Mutating an antibody against a methyltransferase family protein

An arginine on a helix of the target, a methyltransferase family protein from Actinomycetes, lay where the heavy chain (HC) and light chain (LC) of an antibody Fv met. All structures and binding outcomes described here were computed, and none was measured.

Target sequence: MTDARLGGIVAWWSIVHTPPQVLPTIVAEFHRTLAPGGHLLLGFHAGDELVRRDRAYGHPVTVESYRHPPERVAGLLERVGFTVTARLVTQEPDAPQGACLLARRPAAG

Starting antibody: VH: EVKLLESGPGLVAPSESLSITCTISGFSLTSRSVSWIRQPPGKGLEWLGVIGSFGGTDFNSLFKSRLSITRDNSKSQVFLEMDSLQTDDTAMYYCAKAKPYIPIGYWGQGTSVTVSS VL: EIVMTQSPKFMSTSIGDRVNITCKATQNVFNLVTWYQQKPGQSPQALIFLASQRLTGVPARFTGSGSGTDFTLTINNVKSEDLADYFCLQQLNLPLTFGSGTKLEIK

Folding the sequences together gives this model.
Amino acid sequence: MTDARLGGIVAWWSIVHTPPQVLPTIVAEFHRTLAPGGHLLLGFHAGDELVRRDRAYGHPVTVESYRHPPERVAGLLERVGFTVTARLVTQEPDAPQGACLLARRPAAG
Amino acid sequence: EVKLLESGPGLVAPSESLSITCTISGFSLTSRSVSWIRQPPGKGLEWLGVIGSFGGTDFNSLFKSRLSITRDNSKSQVFLEMDSLQTDDTAMYYCAKAKPYIPIGYWGQGTSVTVSS
Amino acid sequence: EIVMTQSPKFMSTSIGDRVNITCKATQNVFNLVTWYQQKPGQSPQALIFLASQRLTGVPARFTGSGSGTDFTLTINNVKSEDLADYFCLQQLNLPLTFGSGTKLEIK
């Protein structure tokens, strides 16, 4: 077993079910597991709300999705030690607004 | 050289509004976030809120209903507005710039605000 | 919100002594703690970031330690210019929260 640290993390939709209260811990873990100089690509729904649905995949289930304010997520990334290098905000018809942040763990000093 | 200077009214009557201006130099408001912090006399520090480099804001929930943070990038100014002041809002008010790893990195000198009837 | 419990509230010490100031967080904040010094009549200034890293210009007699929930600022060989209030800050969660402060007096 090797002691390798990650050079990059792609977290697409992984925080869609993450409550705002837990998100800081998740982002701190992303920073801990990336090597210095490593990159994070983080995609999520923009907003500041919880969205509930009573059906998913054609079944009567309750699914909860969190939308996160992009600036708040960017601020969190910076507080744990990332540099936010890019922000993309997208809008598809009849879909929630999307956000994608590219961040870098700075190389060791 | 990074500088932040707070300018406020000094004295405010209860139930009135507070407006403080933070004038900055040595950095761009579009490159770093600015926080507001206060310190009641002889007491600890309270974080009030932040305006990020993209212009988004977040507030301490204890104050959110009566706080507003705005900026004018062309004038290098950040504004704190607080409504419905009471005597326990008497404090030194600071603005502060983030630096890498330190969200409250460089502090202004502060401006004293007294709320008195 | 994350509460930072700081102790002691007040400490009187002699030049040359060793002083420990502690902060305890109500949840894991990793190493996301900054220590501040506030000399009389001045704004706070950061001393230690990421729990243990000294800012440029901070004397080596100031050391920070801890992770998770328990954090300590240590001042070795206290000097007269160390007369100040000291505060910790957690920066994991909003609202950002400070410890209640420690007033250090020099006998």
């Amino acid at each position: 077993m090797t002691d390798a640290r990650l050079g990059g993390i792609v977290a697409w939709w992984s925080i869609v079910h993450t409550p705002p209260q837990v998100l800081p811990t998740i982002v701190a873990e992303f920073h801990r597991t990336l090597a210095p100089g490593g990159h994070l690509l983080l995609g999520f729904h923009a907003g500041d709300e919880l969205v509930r649905r009573d059906r998913a995949y054609g079944h009567p289930v309750t699914v909860e999705s969190y939308r996160h304010p992009p600036e708040r997520v960017a601020g969190l990334l910076e507080r744990v030690g990332f540099t936010v290098t890019a922000r993309l905000v997208t809008q598809e018809p009849d879909a929630p607004q999307g956000a994608c942040l590219l961040a870098r763990r700075p190389a060791a000093g | 050289e990074v500088k932040l200077l707070e300018s406020g009214p000094g004295l405010v009557a209860p139930s009135e509004s507070l407006s403080i201006t933070c004038t900055i130099s040595g950095f761009s408001l579009t490159s770093r976030s600015v926080s507001w912090i206060r310190q009641p006399p002889g007491k600890g520090l309270e974080w009030l809120g932040v305006i990020g480099s993209f212009g988004g804001t977040d507030f301490n929930s204890l104050f959110k209903s009566r706080l507003s943070i705005t900026r004018d990038n062309s004038k290098s100014q950040v504004f704190l507005e607080m409504d419905s002041l009471q005597t326990d809002d008497t404090a030194m008010y600071y603005c502060a710039k983030a630096k890498p790893y330190i969200p409250i990195g460089y502090w202004g000198q502060g401006t004293s605000v007294t709320v008195s009837s | 919100e994350i509460v930072m419990t700081q102790s002691p509230k007040f400490m009187s010490t002699s030049i040359g002594d060793r002083v420990n100031i502690t902060c305890k967080a109500t949840q894991n904040v990793f190493n996301l703690v900054t220590w501040y010094q506030q000399k009389p009549g001045q704004s706070p200034q950061a001393l230690i970031f990421l729990a243990s890293q000294r800012l440029t210009g901070v004397p080596a007699r100031f050391t920070g330690s801890g992770s998770g929930t328990d954090f300590t600022l240590t001042i070795n060989n206290v000097k007269s210019e160390d007369l100040a209030d000291y505060f910790c800050l957690q920066q994991l969660n909003l609202p950002l929260t400070f410890g209640s402060g420690t007033k250090l007096e020099i006998k």

Numbering runs sequentially along each chain. Antibody residues carry HC or LC, and unprefixed residues belong to the target. The arginine, Arg79, contacted CDR-H3 and CDR-L3, while CDR-H2 faced Glu71 and Arg72. Each design was made from the best one so far, called the reference, and compared with it.

The first design carried HC p.Phe54Lys in CDR-H2, where the phenylalanine rested against Glu71 and Arg87 and its backbone hydrogen-bonded to Glu71. Once this mutation was made, the predicted interaction was severely undermined. No reliable pose emerged, so contacts could not explain the drop, and the starting antibody remained the reference.

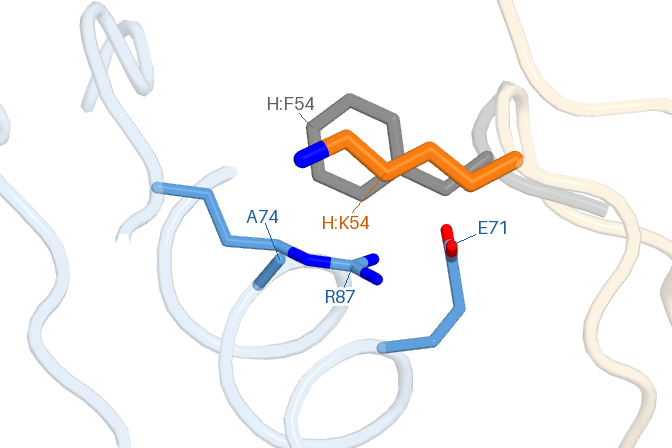
HC p.Phe54Lys is overlaid on the earlier pose, with the old side chain gray, the new one orange, and target Glu71, Ala74 and Arg87 blue. Only one of the repeated predictions is pictured each time, with dashes for its possible hydrogen bonds; the text counts only contacts that most of the models share.

In CDR-L1, LC p.Leu32Tyr replaced a leucine that touched Val80. Our model suggested that this did not appreciably affect recognition. The tyrosine reached Ala28 as well as Val80, but contacts elsewhere were both gained and lost, perhaps cancelling out. The leucine stayed.

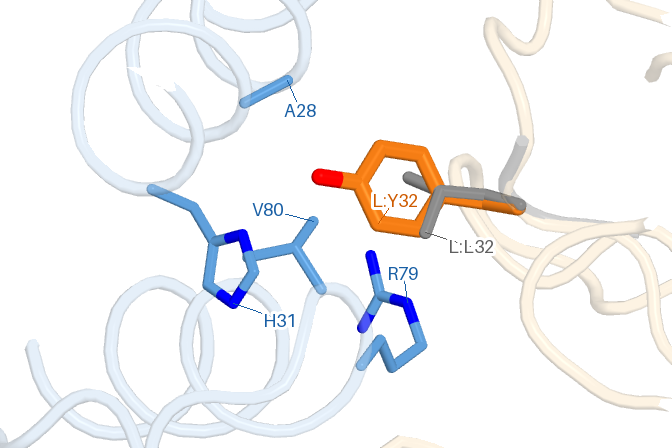
LC p.Leu32Tyr is shown with target Ala28, His31, Arg79 and Val80.

HC p.Asp58Glu lengthened a CDR-H2 side chain that formed a salt bridge with Arg72. Benchmarked against the reference, the variant ranked about equally for predicted binding and was not adopted. Glutamate kept the bridge and also lay against Arg72, suggesting that either acid could supply the charge despite some reshuffling elsewhere.

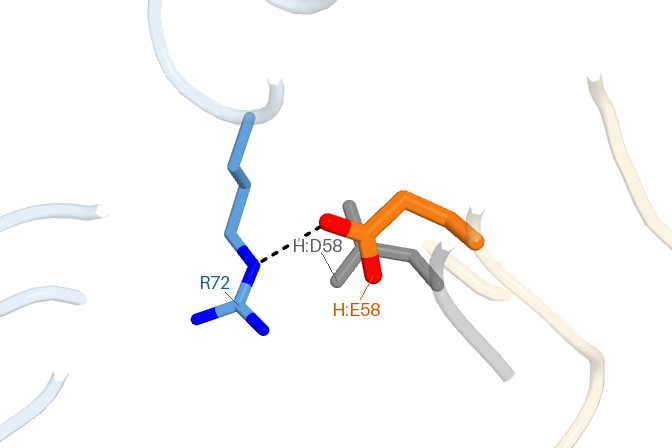
HC p.Asp58Glu is shown with target Arg72.

HC p.Asp58Ala cut the same partner of Arg72 back to a methyl group. With this mutation made, the modelled interaction was greatly weakened. The antibody could not be placed with confidence, plausibly because alanine offered the arginine neither charge nor a polar side chain. The aspartate was retained.

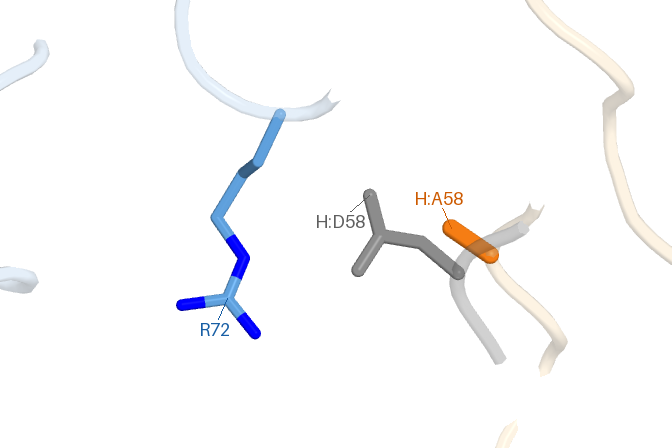
HC p.Asp58Ala is shown with target Arg72.

In CDR-L3, LC p.Asn93Gln extended an asparagine that leaned on Pro24. Our model suggested that recognition was essentially unchanged, and the reference stood. Glutamine gave up the proline contact for a hydrogen bond to the backbone of Gln21, apparently an even trade.

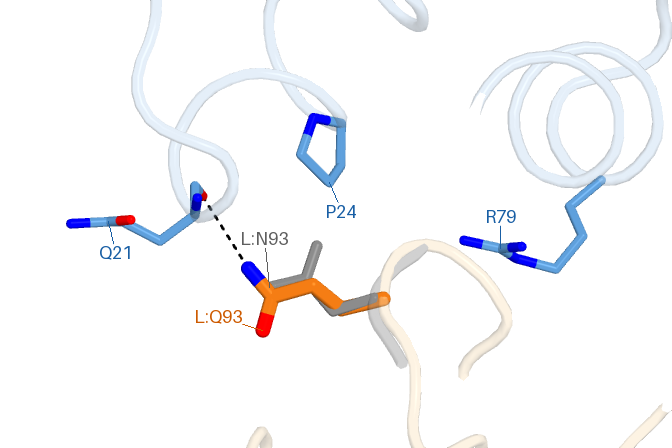
LC p.Asn93Gln is shown with target Gln21, Pro24 and Arg79.

HC p.Tyr101Lys put a flexible, positive side chain into CDR-H3, where the tyrosine had lain against Gly81. Compared with the reference, this design ranked higher for predicted binding and became the new reference. Lysine only grazed Glu78, Gly81 and Gly109, so direct contacts hardly explained the gain. Attraction to the negative Glu78 may have helped, since charges interact without close packing.

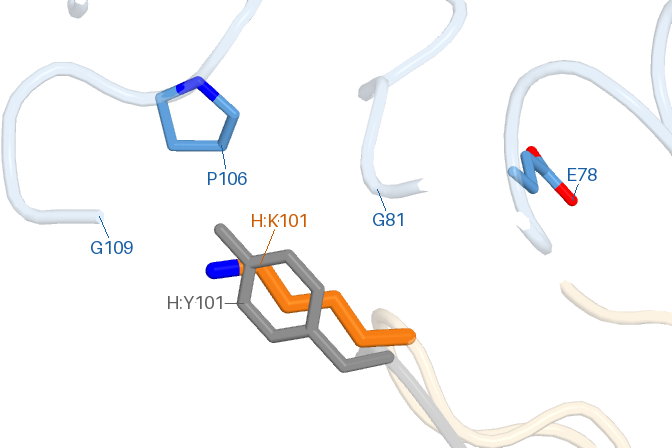
HC p.Tyr101Lys is shown with target Glu78, Gly81, Pro106 and Gly109.

HC p.Phe54Lys was then tried on this reference, where the phenylalanine still touched Glu71 and Arg87. Once it was made, the predicted interaction was roughly preserved, and the mutation was not carried forward. Lysine kept the backbone bond and packing with Glu71 but lost Arg87. The ring thus seemed dispensable alongside HC Lys101, although the contacts did not reveal why. A mutation's effect can depend on the sequence that receives it.

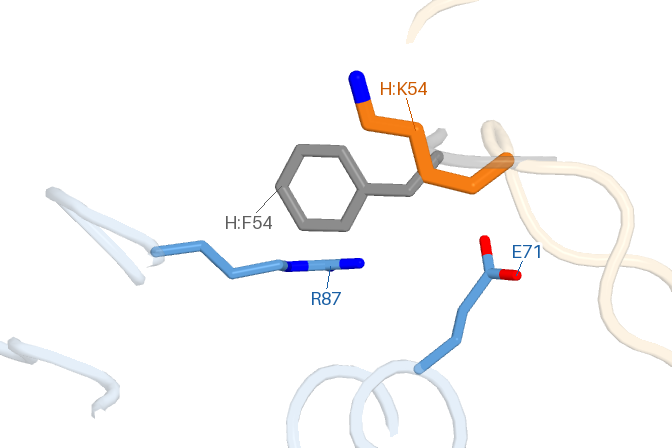
HC p.Phe54Lys is shown with target Glu71 and Arg87.

HC p.Pro103Gly removed a CDR-H3 proline that sat against Arg79. Our model suggested that this hindered recognition, so the proline stayed. Glycine made no lasting target contact, and a new salt bridge from HC Arg32 to Glu78 did not make up the difference. Lost packing and a looser loop were both plausible costs.

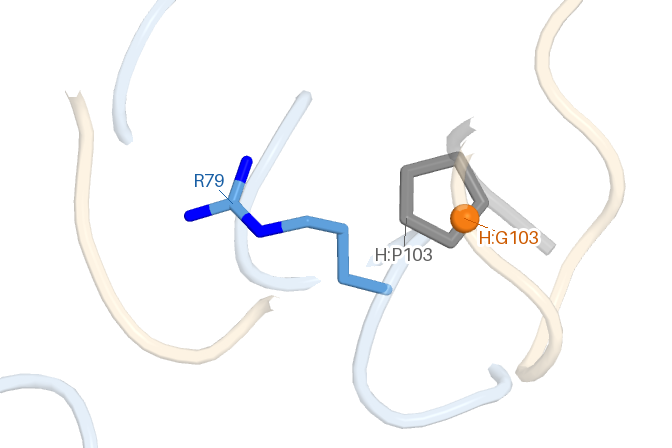
HC p.Pro103Gly is shown with target Arg79.

HC p.Gly56Asp added an acid to CDR-H2, at a glycine whose backbone hydrogen-bonded to Glu71. Set against the reference, the design ranked far lower for predicted binding and was dropped. Aspartate touched Glu71, but the backbone bond vanished, as did those from HC Phe54 and HC Gly55. Charge repulsion or a changed loop shape probably disrupted the cradle around the glutamate.

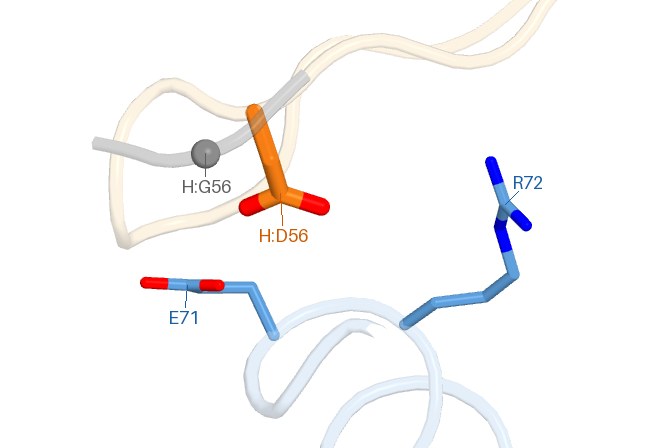
HC p.Gly56Asp is shown with target Glu71 and Arg72.

LC p.Leu94Asn swapped a CDR-L3 leucine lying against Arg79 for a small amide. Once this change was made, the computed interaction was undermined, and the reference held. Asparagine hydrogen-bonded to Arg79, but HC Phe54 and HC Gly55 lost their hold on Glu71. The new bond apparently could not repay the lost nonpolar contact and the disturbance across the interface.

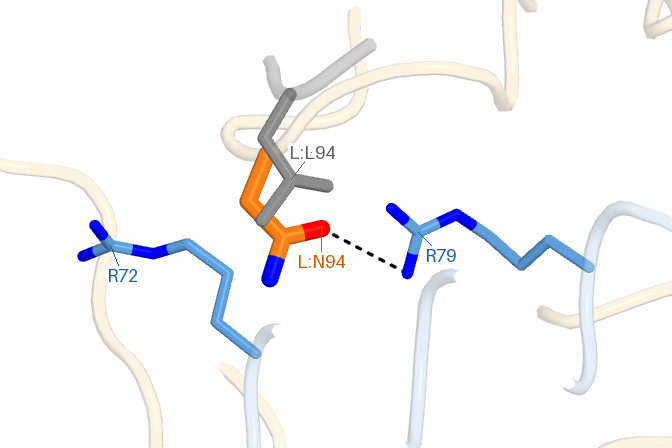
LC p.Leu94Asn is shown with target Arg72 and Arg79.

HC p.Asp58Gln placed a neutral amide where the reference's aspartate both touched Arg72 and formed a salt bridge with it. Our model suggested that the mutation hindered recognition, and it was set aside. Glutamine kept the packing without the bridge. Together with the glutamate and alanine designs, this pointed to negative charge as the useful property here.

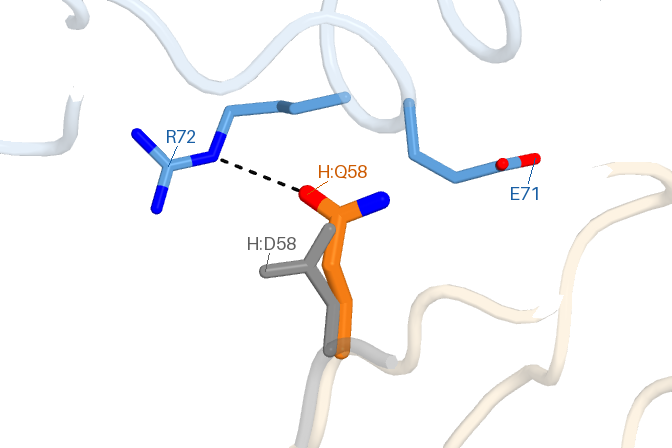
HC p.Asp58Gln is shown with target Glu71 and Arg72.

LC p.Leu92Trp enlarged a CDR-L3 residue that contacted Pro24 and bonded to Arg79 through its backbone. Benchmarked against the reference, the variant ranked much lower for predicted binding and was discarded. It gave no trustworthy pose; one possibility was that the indole was too bulky to fit beside the helix bearing Pro24.

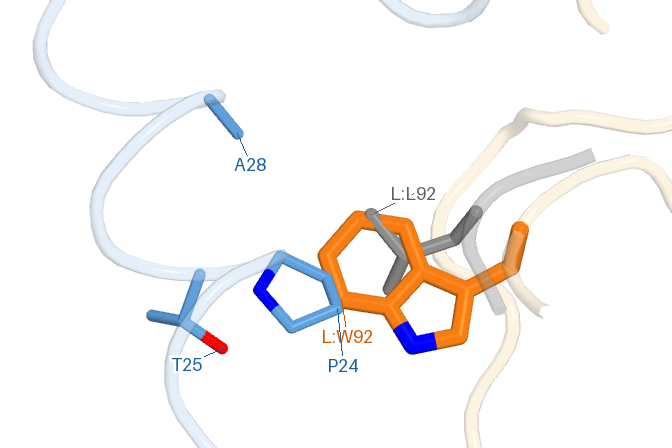
LC p.Leu92Trp is shown with target Pro24, Thr25 and Ala28.

LC p.Leu94Trp introduced the same ring in place of the leucine resting on Arg79. With this mutation in place, the predicted interaction was weakened, so leucine remained. Tryptophan still touched Arg79, and LC Gln91 gained packing there, but HC Asp58 no longer nestled against Arg72. The added bulk may have shifted the fit.

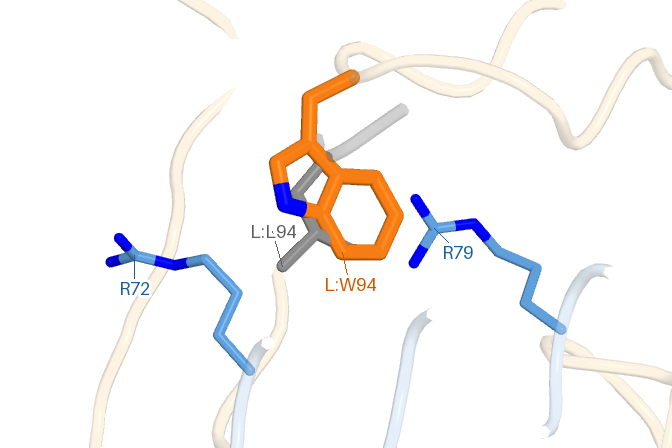
LC p.Leu94Trp is shown with target Arg72 and Arg79.

LC p.Leu94His exchanged that leucine beside Arg79 for a polar ring. Our model suggested that this impaired recognition, leaving the reference unchanged. Histidine hydrogen-bonded to Arg79, while HC Gly55 lost its bond to Glu71. Leucine's moderate size and nonpolar surface seemed to suit this spot better than any replacement tried.

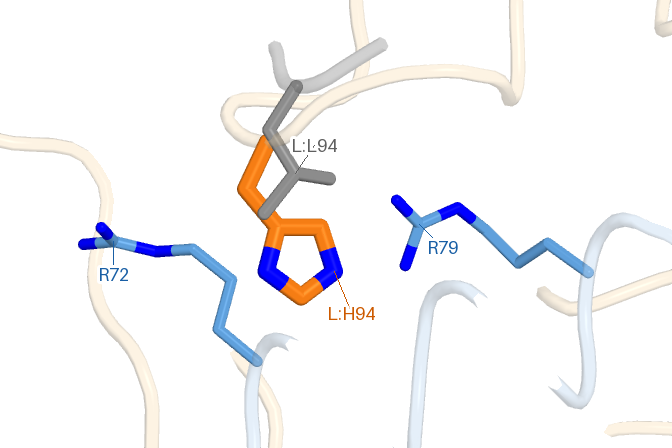
LC p.Leu94His is shown with target Arg72 and Arg79.

LC p.Asn93Phe put an aromatic ring where asparagine touched Pro24. Against the reference, this design ranked higher for predicted binding and took its place. Phenylalanine kept the Pro24 contact, and neighbouring LC Leu92 now reached Ala28. Aromatic faces often pair well with proline, so the ring probably gave a better nonpolar fit than asparagine or glutamine.

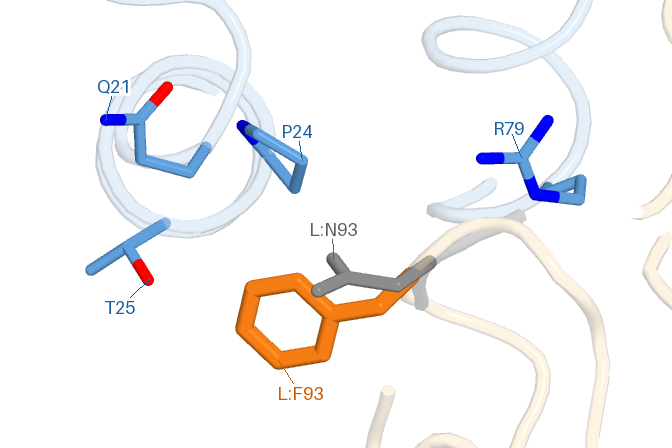
LC p.Asn93Phe is shown with target Gln21, Pro24, Thr25 and Arg79.

HC p.Phe54Tyr added a hydroxyl to the ring that lay against Glu71 and Arg87. Once it was added, the modelled interaction remained about as in the reference, which was kept. Tyrosine reproduced the packing and backbone bond, suggesting that the hydroxyl contributed little.

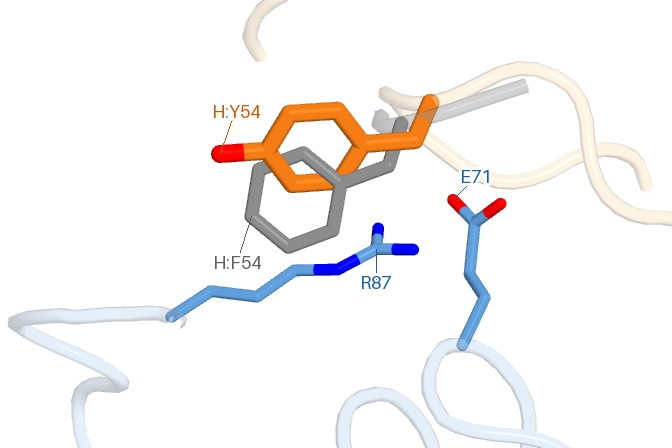
HC p.Phe54Tyr is shown with target Glu71 and Arg87.

The best design overall combined HC p.Tyr101Lys with LC p.Asn93Phe. It ranked far above the starting antibody for predicted binding, and its interface was modelled with confidence.

Final antibody: VH: EVKLLESGPGLVAPSESLSITCTISGFSLTSRSVSWIRQPPGKGLEWLGVIGSFGGTDFNSLFKSRLSITRDNSKSQVFLEMDSLQTDDTAMYYCAKAKPKIPIGYWGQGTSVTVSS VL: EIVMTQSPKFMSTSIGDRVNITCKATQNVFNLVTWYQQKPGQSPQALIFLASQRLTGVPARFTGSGSGTDFTLTINNVKSEDLADYFCLQQLFLPLTFGSGTKLEIK

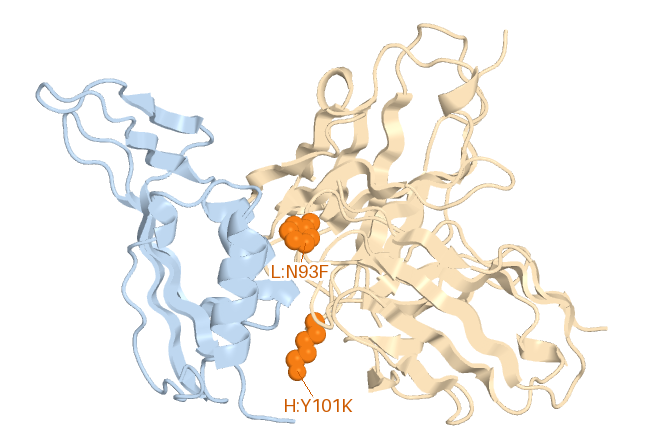
The final complex is shown with the target pale blue, the antibody pale orange and the mutated side chains as orange spheres.

Taken together, the predictions favored a binder that surrounded Arg79, with packing from HC Pro103 and LC Leu94 and hydrogen bonds from LC Gln91 and LC Leu92. They favored an acid at HC position 58 for Arg72, and a backbone cradle for Glu71 running from HC Ser53 to HC Gly56. Within that loop, HC position 54 accepted tyrosine or lysine in designs carrying HC Lys101.

The preferred changes were lysine at HC position 101, near Glu78, and phenylalanine at LC position 93, against Pro24. LC Phe30, never varied, covered Thr25, Ala28 and Glu29, while either leucine or tyrosine at LC position 32 served Val80. The predictions argued against a neutral residue at HC position 58, aspartate at HC position 56, glycine at HC position 103, tryptophan at LC position 92 or 94, and trading the packing of LC Leu94 for a hydrogen bond.